A methionine sits on a helix of thioredoxin from Candidatus Hadarchaeia, a greasy side chain among charged neighbours. That helix, the loop after it and the adjoining strand formed the site for a designed nanobody. Every structure and effect described here was computed, and none comes from a binding experiment.

The target: MKKVEVFGHGCSKCEFIAKRIMDVLEELNIEGKVEKITEDSKIIERGIILTPAVVVDGVLKCEGRIPTRDEIKNWLR

The starting nanobody: QVQLVESGGGLVQAGGSLRLSCAASGRTLRNYPLGWFRQAPGKEREIVGAISSSGDDTYYADSVRGRVTISRDYAQNTVYLQMNSLKPEDTAVYYCAASFFEPPDGDGRPEDFDYWGQGTQVTVSS

Folding the sequences together gives this model.
């Protein structure tokens, strides 16, 4: 099961990213879950400088931008 | 897009039971946490309860605690709301909703859910 964390302040970009992740999980037939992390203390502790940020199975994949579907596919495979 | 469809609503006498179902066609609900909401006449839509995508975590509103159970059937791609000991104040339109995020960090507010069904009417007569 893939564990995806979306870090951000609850903006529309975080929702957009989560929708893409959910769509890709479905396309690839992968079990996964997505959590939203909005607490500034947790964002800072993780070393994230720019939101939104995406972490897959504990590994930071991007920050400060919305990832493409192809990037997400590569991360979740 | 996820298309949710509720069923199982109807007229029931006080003290009775109903089981509502929420299903999606063409898409799996497996990765979605789901919530049940209701809206009584003249009132705002309120959470009844929620269940995580894994089914391991459930939440129930105080107004229904002890009388309802949410469960999932992954093979049938369906989520259920079992309601027992029904009261006239349970009369409402009941909605199924799905969220992108586990668990909803919200208190079960409608804004925290991303896909909605059209609702099924439950009427409890005395």
């Amino acid at each position: 099961m893939k564990k995806v964390e979306v870090f951000g302040h609850g903006c529309s970009k975080c929702e957009f990213i989560a929708k893409r992740i959910m769509d890709v999980l479905e396309e690839l037939n992968i079990e996964g879950k997505v959590e939203k992390i909005t607490e500034d203390s947790k964002i800072i502790e993780r070393g994230i400088i720019l939101t939104p940020a995406v972490v897959v199975d504990g590994v930071l994949k991007c920050e400060g931008r919305i990832p493409t579907r192809d990037e997400i596919k590569n991360w979740l495979r | 897009q996820v298309q949710l469809v509720e069923s199982g609503g109807g007229l029931v006498q006080a003290g009775g039971s109903l089981r509502l179902s929420c299903a999606a066609s063409g898409r799996t609900l497996r990765n979605y946490p789901l919530g049940w909401f209701r809206q009584a006449p003249g009132k705002e839509r309120e959470i009844v309860g929620a269940i995580s995508s894994s089914g391991d975590d459930t939440y129930y509103a105080d107004s229904v605690r002890g009388r309802v159970t949410i469960s999932r059937d992954y093979a049938q791609n369906t989520v259920y709301l079992q309601m027992n000991s029904l009261k006239p104040e349970d009369t409402a339109v009941y909605y199924c909703a799905a969220s992108f995020f586990e668990p909803p960090d919200g208190d079960g507010r409608p804004e925290d859910f991303d896909y909605w069904g059209q609702g099924t009417q439950v009427t409890v007569s005395s």

Residues are numbered sequentially along each chain, not by an antibody scheme. The nanobody's CDR1 loop lay against the end of the helix and the target's loop, while CDR3 spanned helix and strand. Each round made one swap in the parent, the best nanobody so far.

The first round put tyrosine in place of Phe100, a CDR3 residue resting on the target's Ala18, Lys19 and Met22. The swap was predicted to weaken binding. Tyrosine lost Met22, and the binder's Thr28 lost its backbone hydrogen bond to the target's Glu26. The added hydroxyl may have suited this largely nonpolar patch poorly.

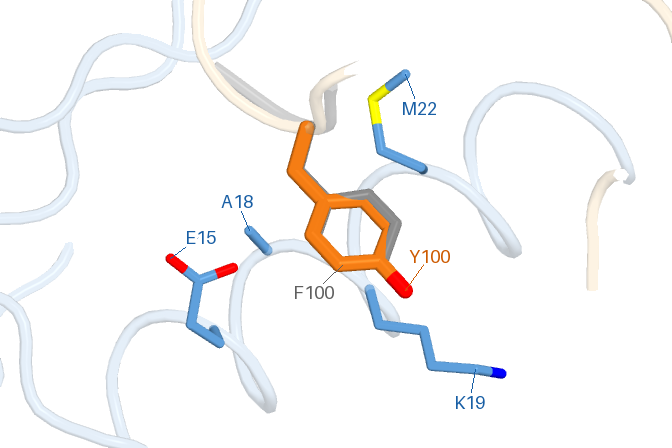
Tyrosine (orange) in place of Phe100 (gray), with the target's Glu15, Ala18, Lys19 and Met22 in blue. Each close-up shows one of several predicted models, with close polar atoms joined by dashes; the text goes by what most predictions agree on, which may be fewer bonds.

Next came glutamate in place of Asp105, a CDR3 residue with no lasting target contact. The change was predicted to be tolerated, without gain, so the parent stayed. The longer acid found no partner either.

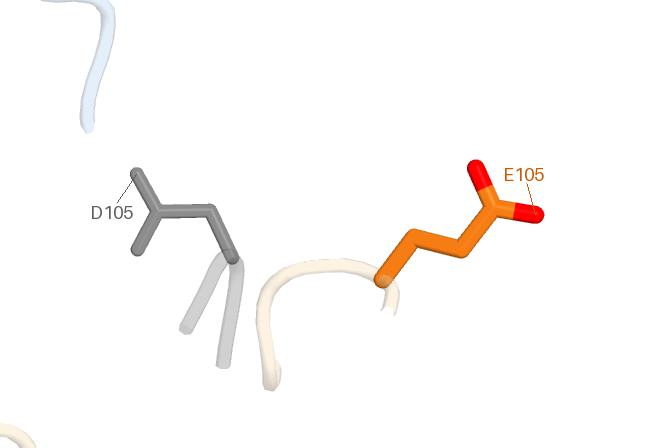
Glutamate in place of Asp105.

Round three tried methionine in place of Pro103, also in CDR3 and without a steady contact. It scored above the parent and was carried forward. Methionine made no stable contact itself, but the binder's Glu102 now leaned on the target's Glu35. Removing proline's backbone constraint may have let the loop settle differently.

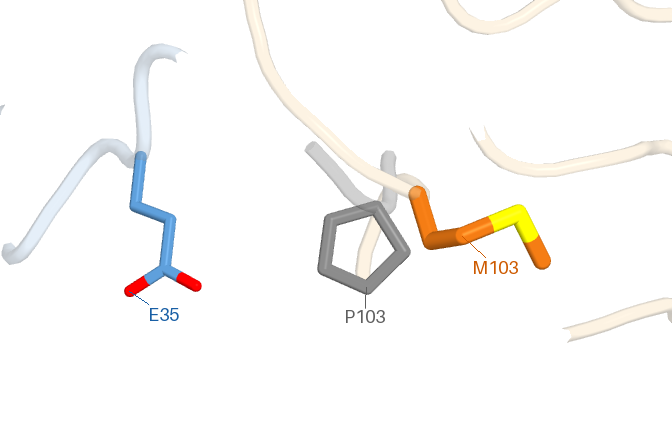
Methionine in place of Pro103, with the target's Glu35.

Valine then went in place of Phe100, which lay against the target's Ala18, Lys19 and Met22. The predicted effect was positive, and Val100 joined Met103 in the parent. Valine kept those contacts, while the binder's Phe101 reached the target's Cys14 and the binder's Asp114 met the target's Lys19. A compact nonpolar side chain probably let its neighbours approach the helix.

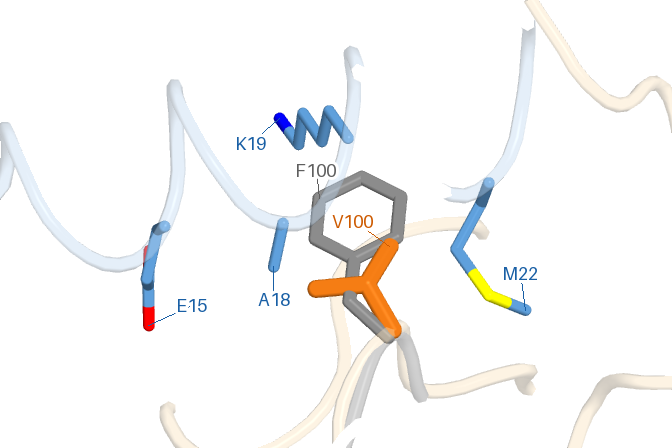
Valine in place of Phe100, with the target's Ala18, Lys19 and Met22.

Round five put tyrosine in place of Val100, on that same patch of helix. This scored below the parent. Tyrosine again missed the target's Met22, and the binder also lost Asp114's contact with the target's Lys19 and Arg30's bond to the target's backbone. The ring seemed too bulky to sit as valine had.

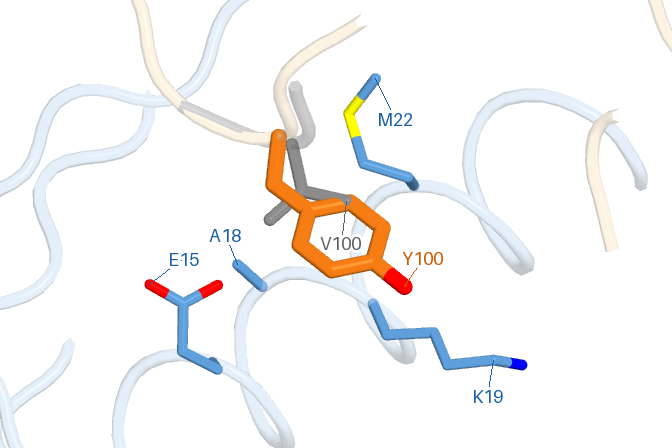
Tyrosine in place of Val100, with the target's Ala18, Lys19 and Met22.

In CDR1, threonine went in place of Asn31, which hydrogen-bonded to the backbone of the target's Ile30 and Gly32. The swap was predicted to be severely damaging. No reliable binding arrangement emerged, perhaps because the shorter, branched threonine could not reproduce the amide's bonds.

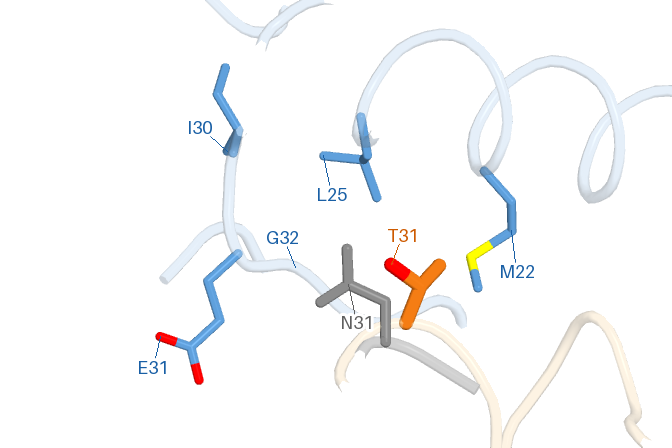
Threonine in place of Asn31, overlaid on the parent's pose, with the target's Ile30, Glu31 and Gly32.

Round seven tried serine in place of Gly106, a CDR3 residue with no regular partner on the target. It scored about level with the parent and was not kept. Serine likewise stayed out of the interface.

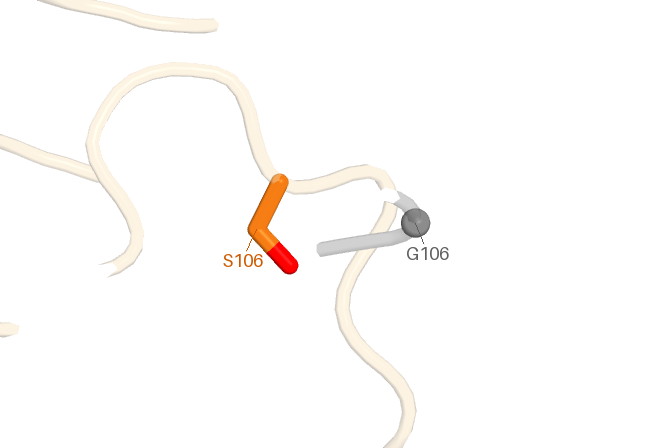
Serine in place of Gly106.

Leucine in place of Asp114 changed a CDR3 residue that touched the target's Lys19 and sat near the similarly charged Glu15. The predicted effect was neutral, and aspartate stayed. Leucine rested against both target residues and removed the charge clash, suggesting that the repulsion had cost little.

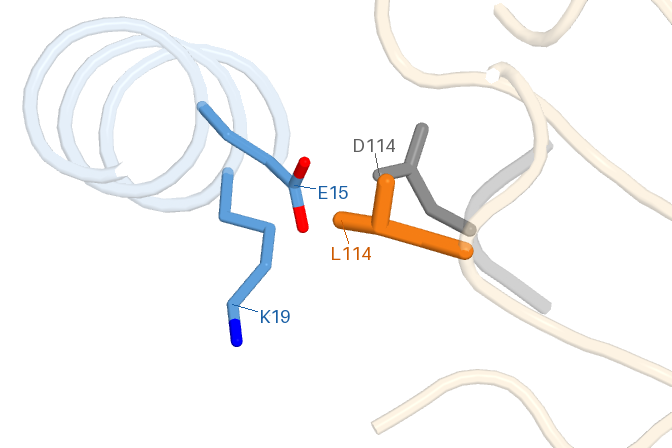
Leucine in place of Asp114, with the target's Glu15 and Lys19.

Round nine put asparagine in place of Asp107, another CDR3 residue lacking a steady contact. Predicted binding hardly moved, and the parent stood. The amide gained no partner, so the charge here appeared unimportant.

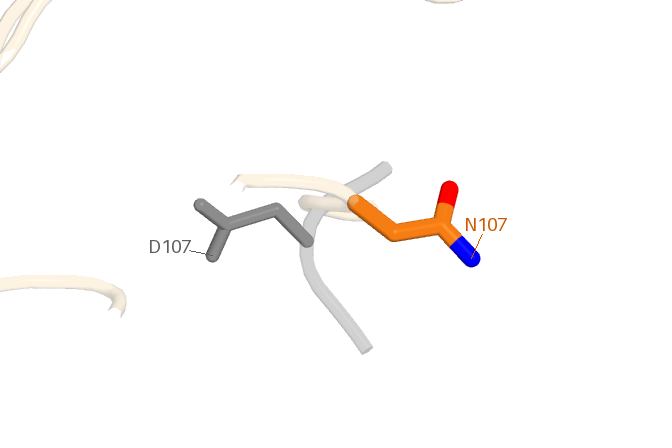
Asparagine in place of Asp107.

Back in CDR1, tyrosine went in place of Arg30, which hydrogen-bonded to the side chain and backbone of the target's Asn29. The variant scored far below the parent. Tyrosine only grazed the target's Glu31, and the binder's Arg27 took up Asn29 while losing its salt bridges to the helix. Arg30's bonds may have held the whole loop in register.

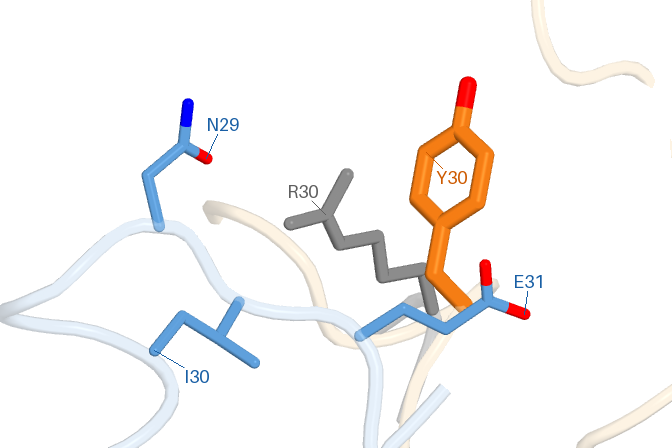
Tyrosine in place of Arg30, with the target's Asn29, Ile30 and Glu31.

Round eleven put tyrosine in place of Arg27, the CDR1 residue forming those salt bridges with the target's Asp23 and Glu26. This was predicted to weaken binding sharply. The complex could not be modelled with confidence, plausibly because a neutral ring offered the acidic patch no countercharge.

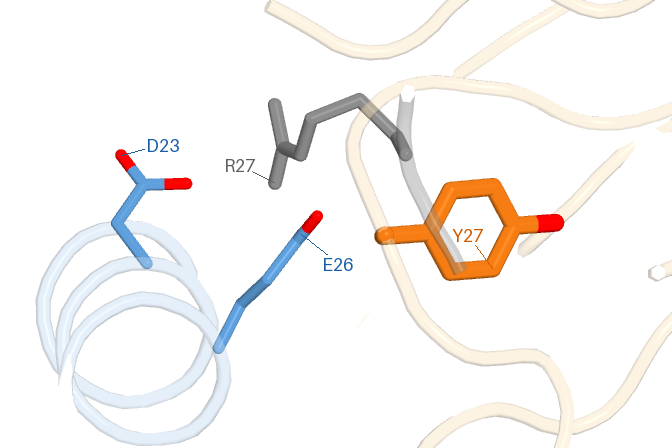
Tyrosine in place of Arg27, overlaid on the parent's pose, with the target's Asp23 and Glu26.

Then came aspartate in place of Pro104, a CDR3 residue with no persistent target contact. The swap was predicted to be advantageous, and Asp104 entered the parent. Aspartate made no steady contact either, so the contacts left this gain unexplained.

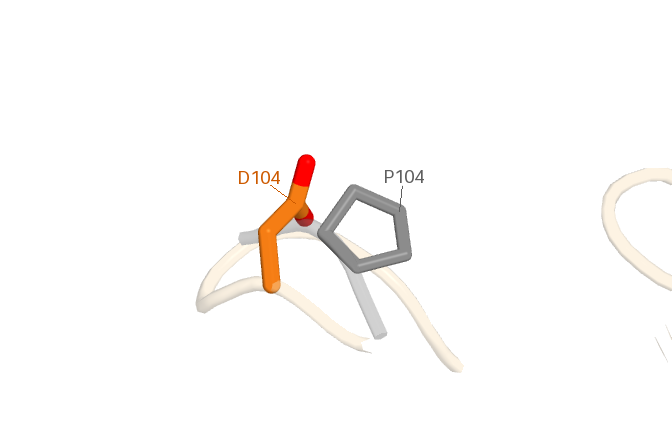
Aspartate in place of Pro104.

Round thirteen tried glutamine in place of Phe101. This CDR3 ring nestled between the target's helix (Cys14, Glu15, Ala18) and strands (Val6, Val34, Glu35, Lys36). The predicted effect was strongly negative. No trustworthy pose remained, and a flexible polar side chain probably could not replace the ring's broad hydrophobic surface.

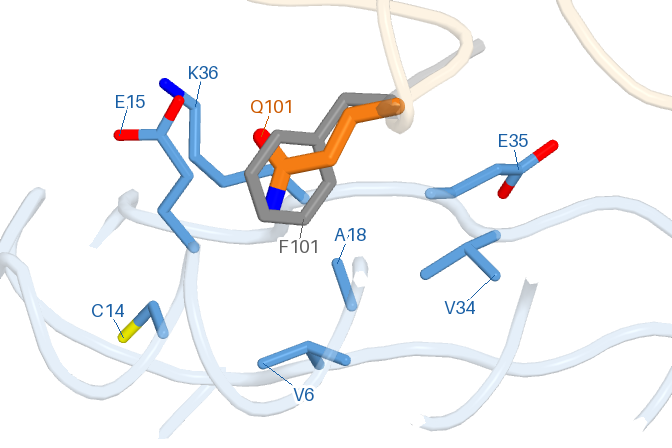
Glutamine in place of Phe101, overlaid on the parent's pose, with target residues including Val6, Ala18, Val34 and Lys36.

Arginine in place of Val100 revisited the contact with the target's Ala18, Lys19 and Met22. It scored far below the parent. The nanobody's placement became uncertain, likely because a long cation fitted badly on a snug nonpolar patch beside a lysine.

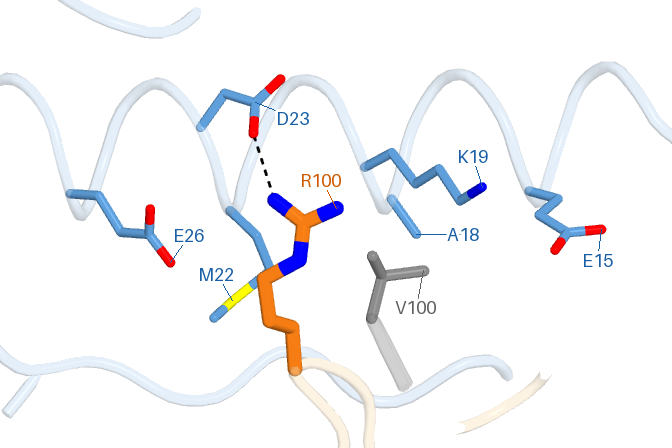
Arginine in place of Val100, with target residues including Ala18, Lys19, Met22 and Asp23.

Round fifteen put tryptophan in place of Tyr32, the CDR1 ring lying on the target's Met22. This was predicted to be highly damaging. Tryptophan still touched the methionine, but the binder's Arg30 lost its bond to the backbone of the target's Asn29 and its contact with Glu31. The larger ring may have nudged CDR1 out of position.

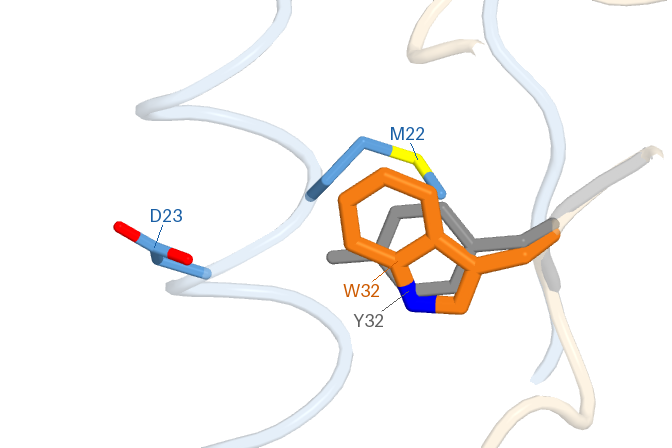
Tryptophan in place of Tyr32, with the target's Met22 and Asp23.

Tyrosine was next tried in place of Met103, which had no steady hold on the target. The predicted effect was negative. Tyrosine had none either, and the contacts offered no reason for the drop.

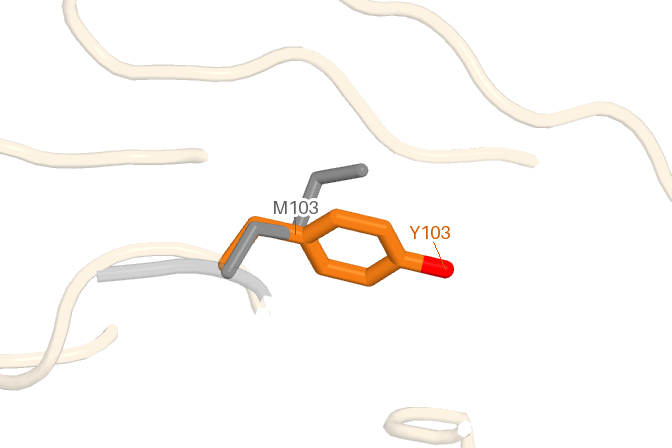
Tyrosine in place of Met103.

Round seventeen put glutamate in place of Asp114, which now touched the target's Glu15 as well as Lys19. It was predicted to be tolerated, but brought no gain and was not kept. Glutamate retained both contacts and the charge clash, while the binder's Phe101 lost touch with the target's Val6 and Glu35, apparently at little cost.

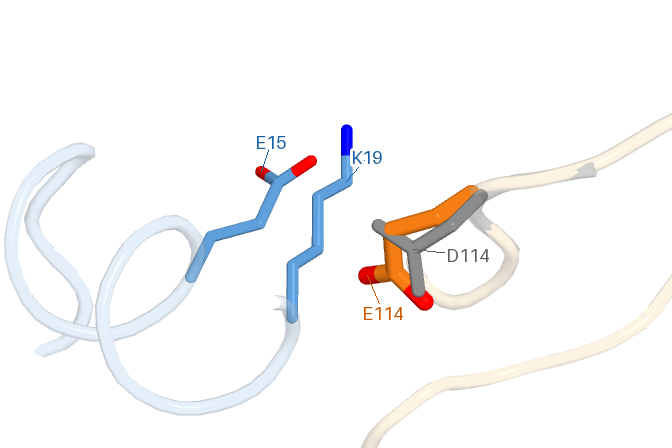
Glutamate in place of Asp114, with the target's Glu15 and Lys19.

Phenylalanine in place of Val100 restored the starting residue where valine met the target's Ala18, Lys19 and Met22. The reversal was predicted to weaken binding greatly. The ring kept those partners, but the binder's Phe101 and Asp114 lost the target's Cys14 and Lys19, respectively. Valine had brought those very contacts, supporting the idea that bulk here held neighbours away.

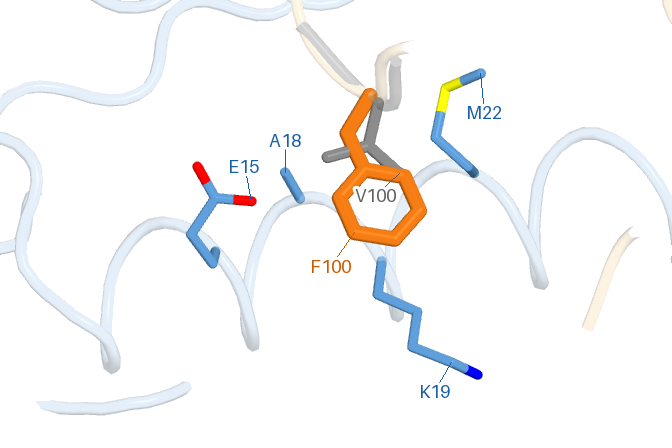
Phenylalanine in place of Val100, with the target's Ala18, Lys19 and Met22.

Round nineteen put arginine in place of Phe101, the ring between the target's helix and strands. It scored far below the parent. As with glutamine, no dependable complex emerged, suggesting that this groove needed a hydrophobic occupant.

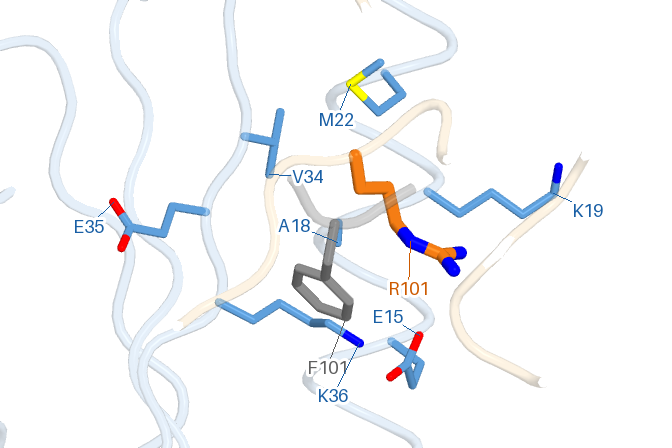
Arginine in place of Phe101, with target residues including Glu15, Ala18, Val34 and Lys36.

The best design overall came from round twelve and carried Val100, Met103 and Asp104. It scored far above the starting nanobody, and its interface was predicted with confidence.

Its sequence: QVQLVESGGGLVQAGGSLRLSCAASGRTLRNYPLGWFRQAPGKEREIVGAISSSGDDTYYADSVRGRVTISRDYAQNTVYLQMNSLKPEDTAVYYCAASVFEMDDGDGRPEDFDYWGQGTQVTVSS

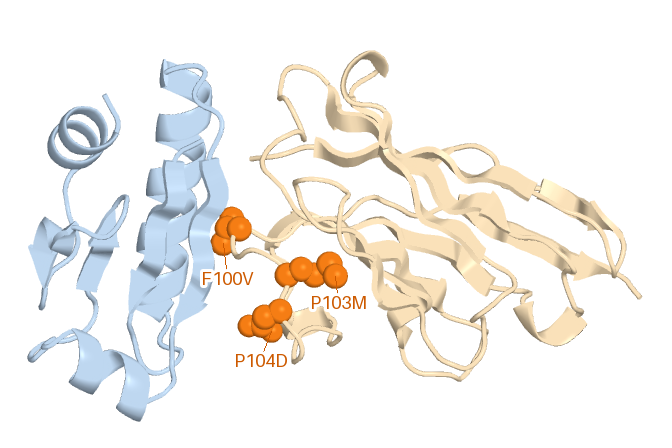
The final complex, with the target in pale blue, the nanobody in pale orange and the changed side chains as orange spheres.

Against this thioredoxin, the predictions favored polar recognition by CDR1 and hydrophobic packing by CDR3. In CDR1, that meant a positive Arg27 facing the target's Asp23 and Glu26, hydrogen bonds from Arg30 and Asn31 to the target's loop, and Tyr32 on the target's Met22. In CDR3, it meant a small nonpolar Val100 against the helix and an aromatic Phe101 in the groove, with Glu102 pairing backbone to backbone with the target's Val34. Methionine and aspartate were preferred to the prolines at binder positions 103 and 104 despite making no steady contact, while positions 105 to 107 and 114 were indifferent to the swaps tried. On the binder, the predictions argued against bulky or positive side chains at 100, polar ones at 101, tryptophan at 32, tyrosine at 103, and giving up the salt bridges and hydrogen bonds of CDR1.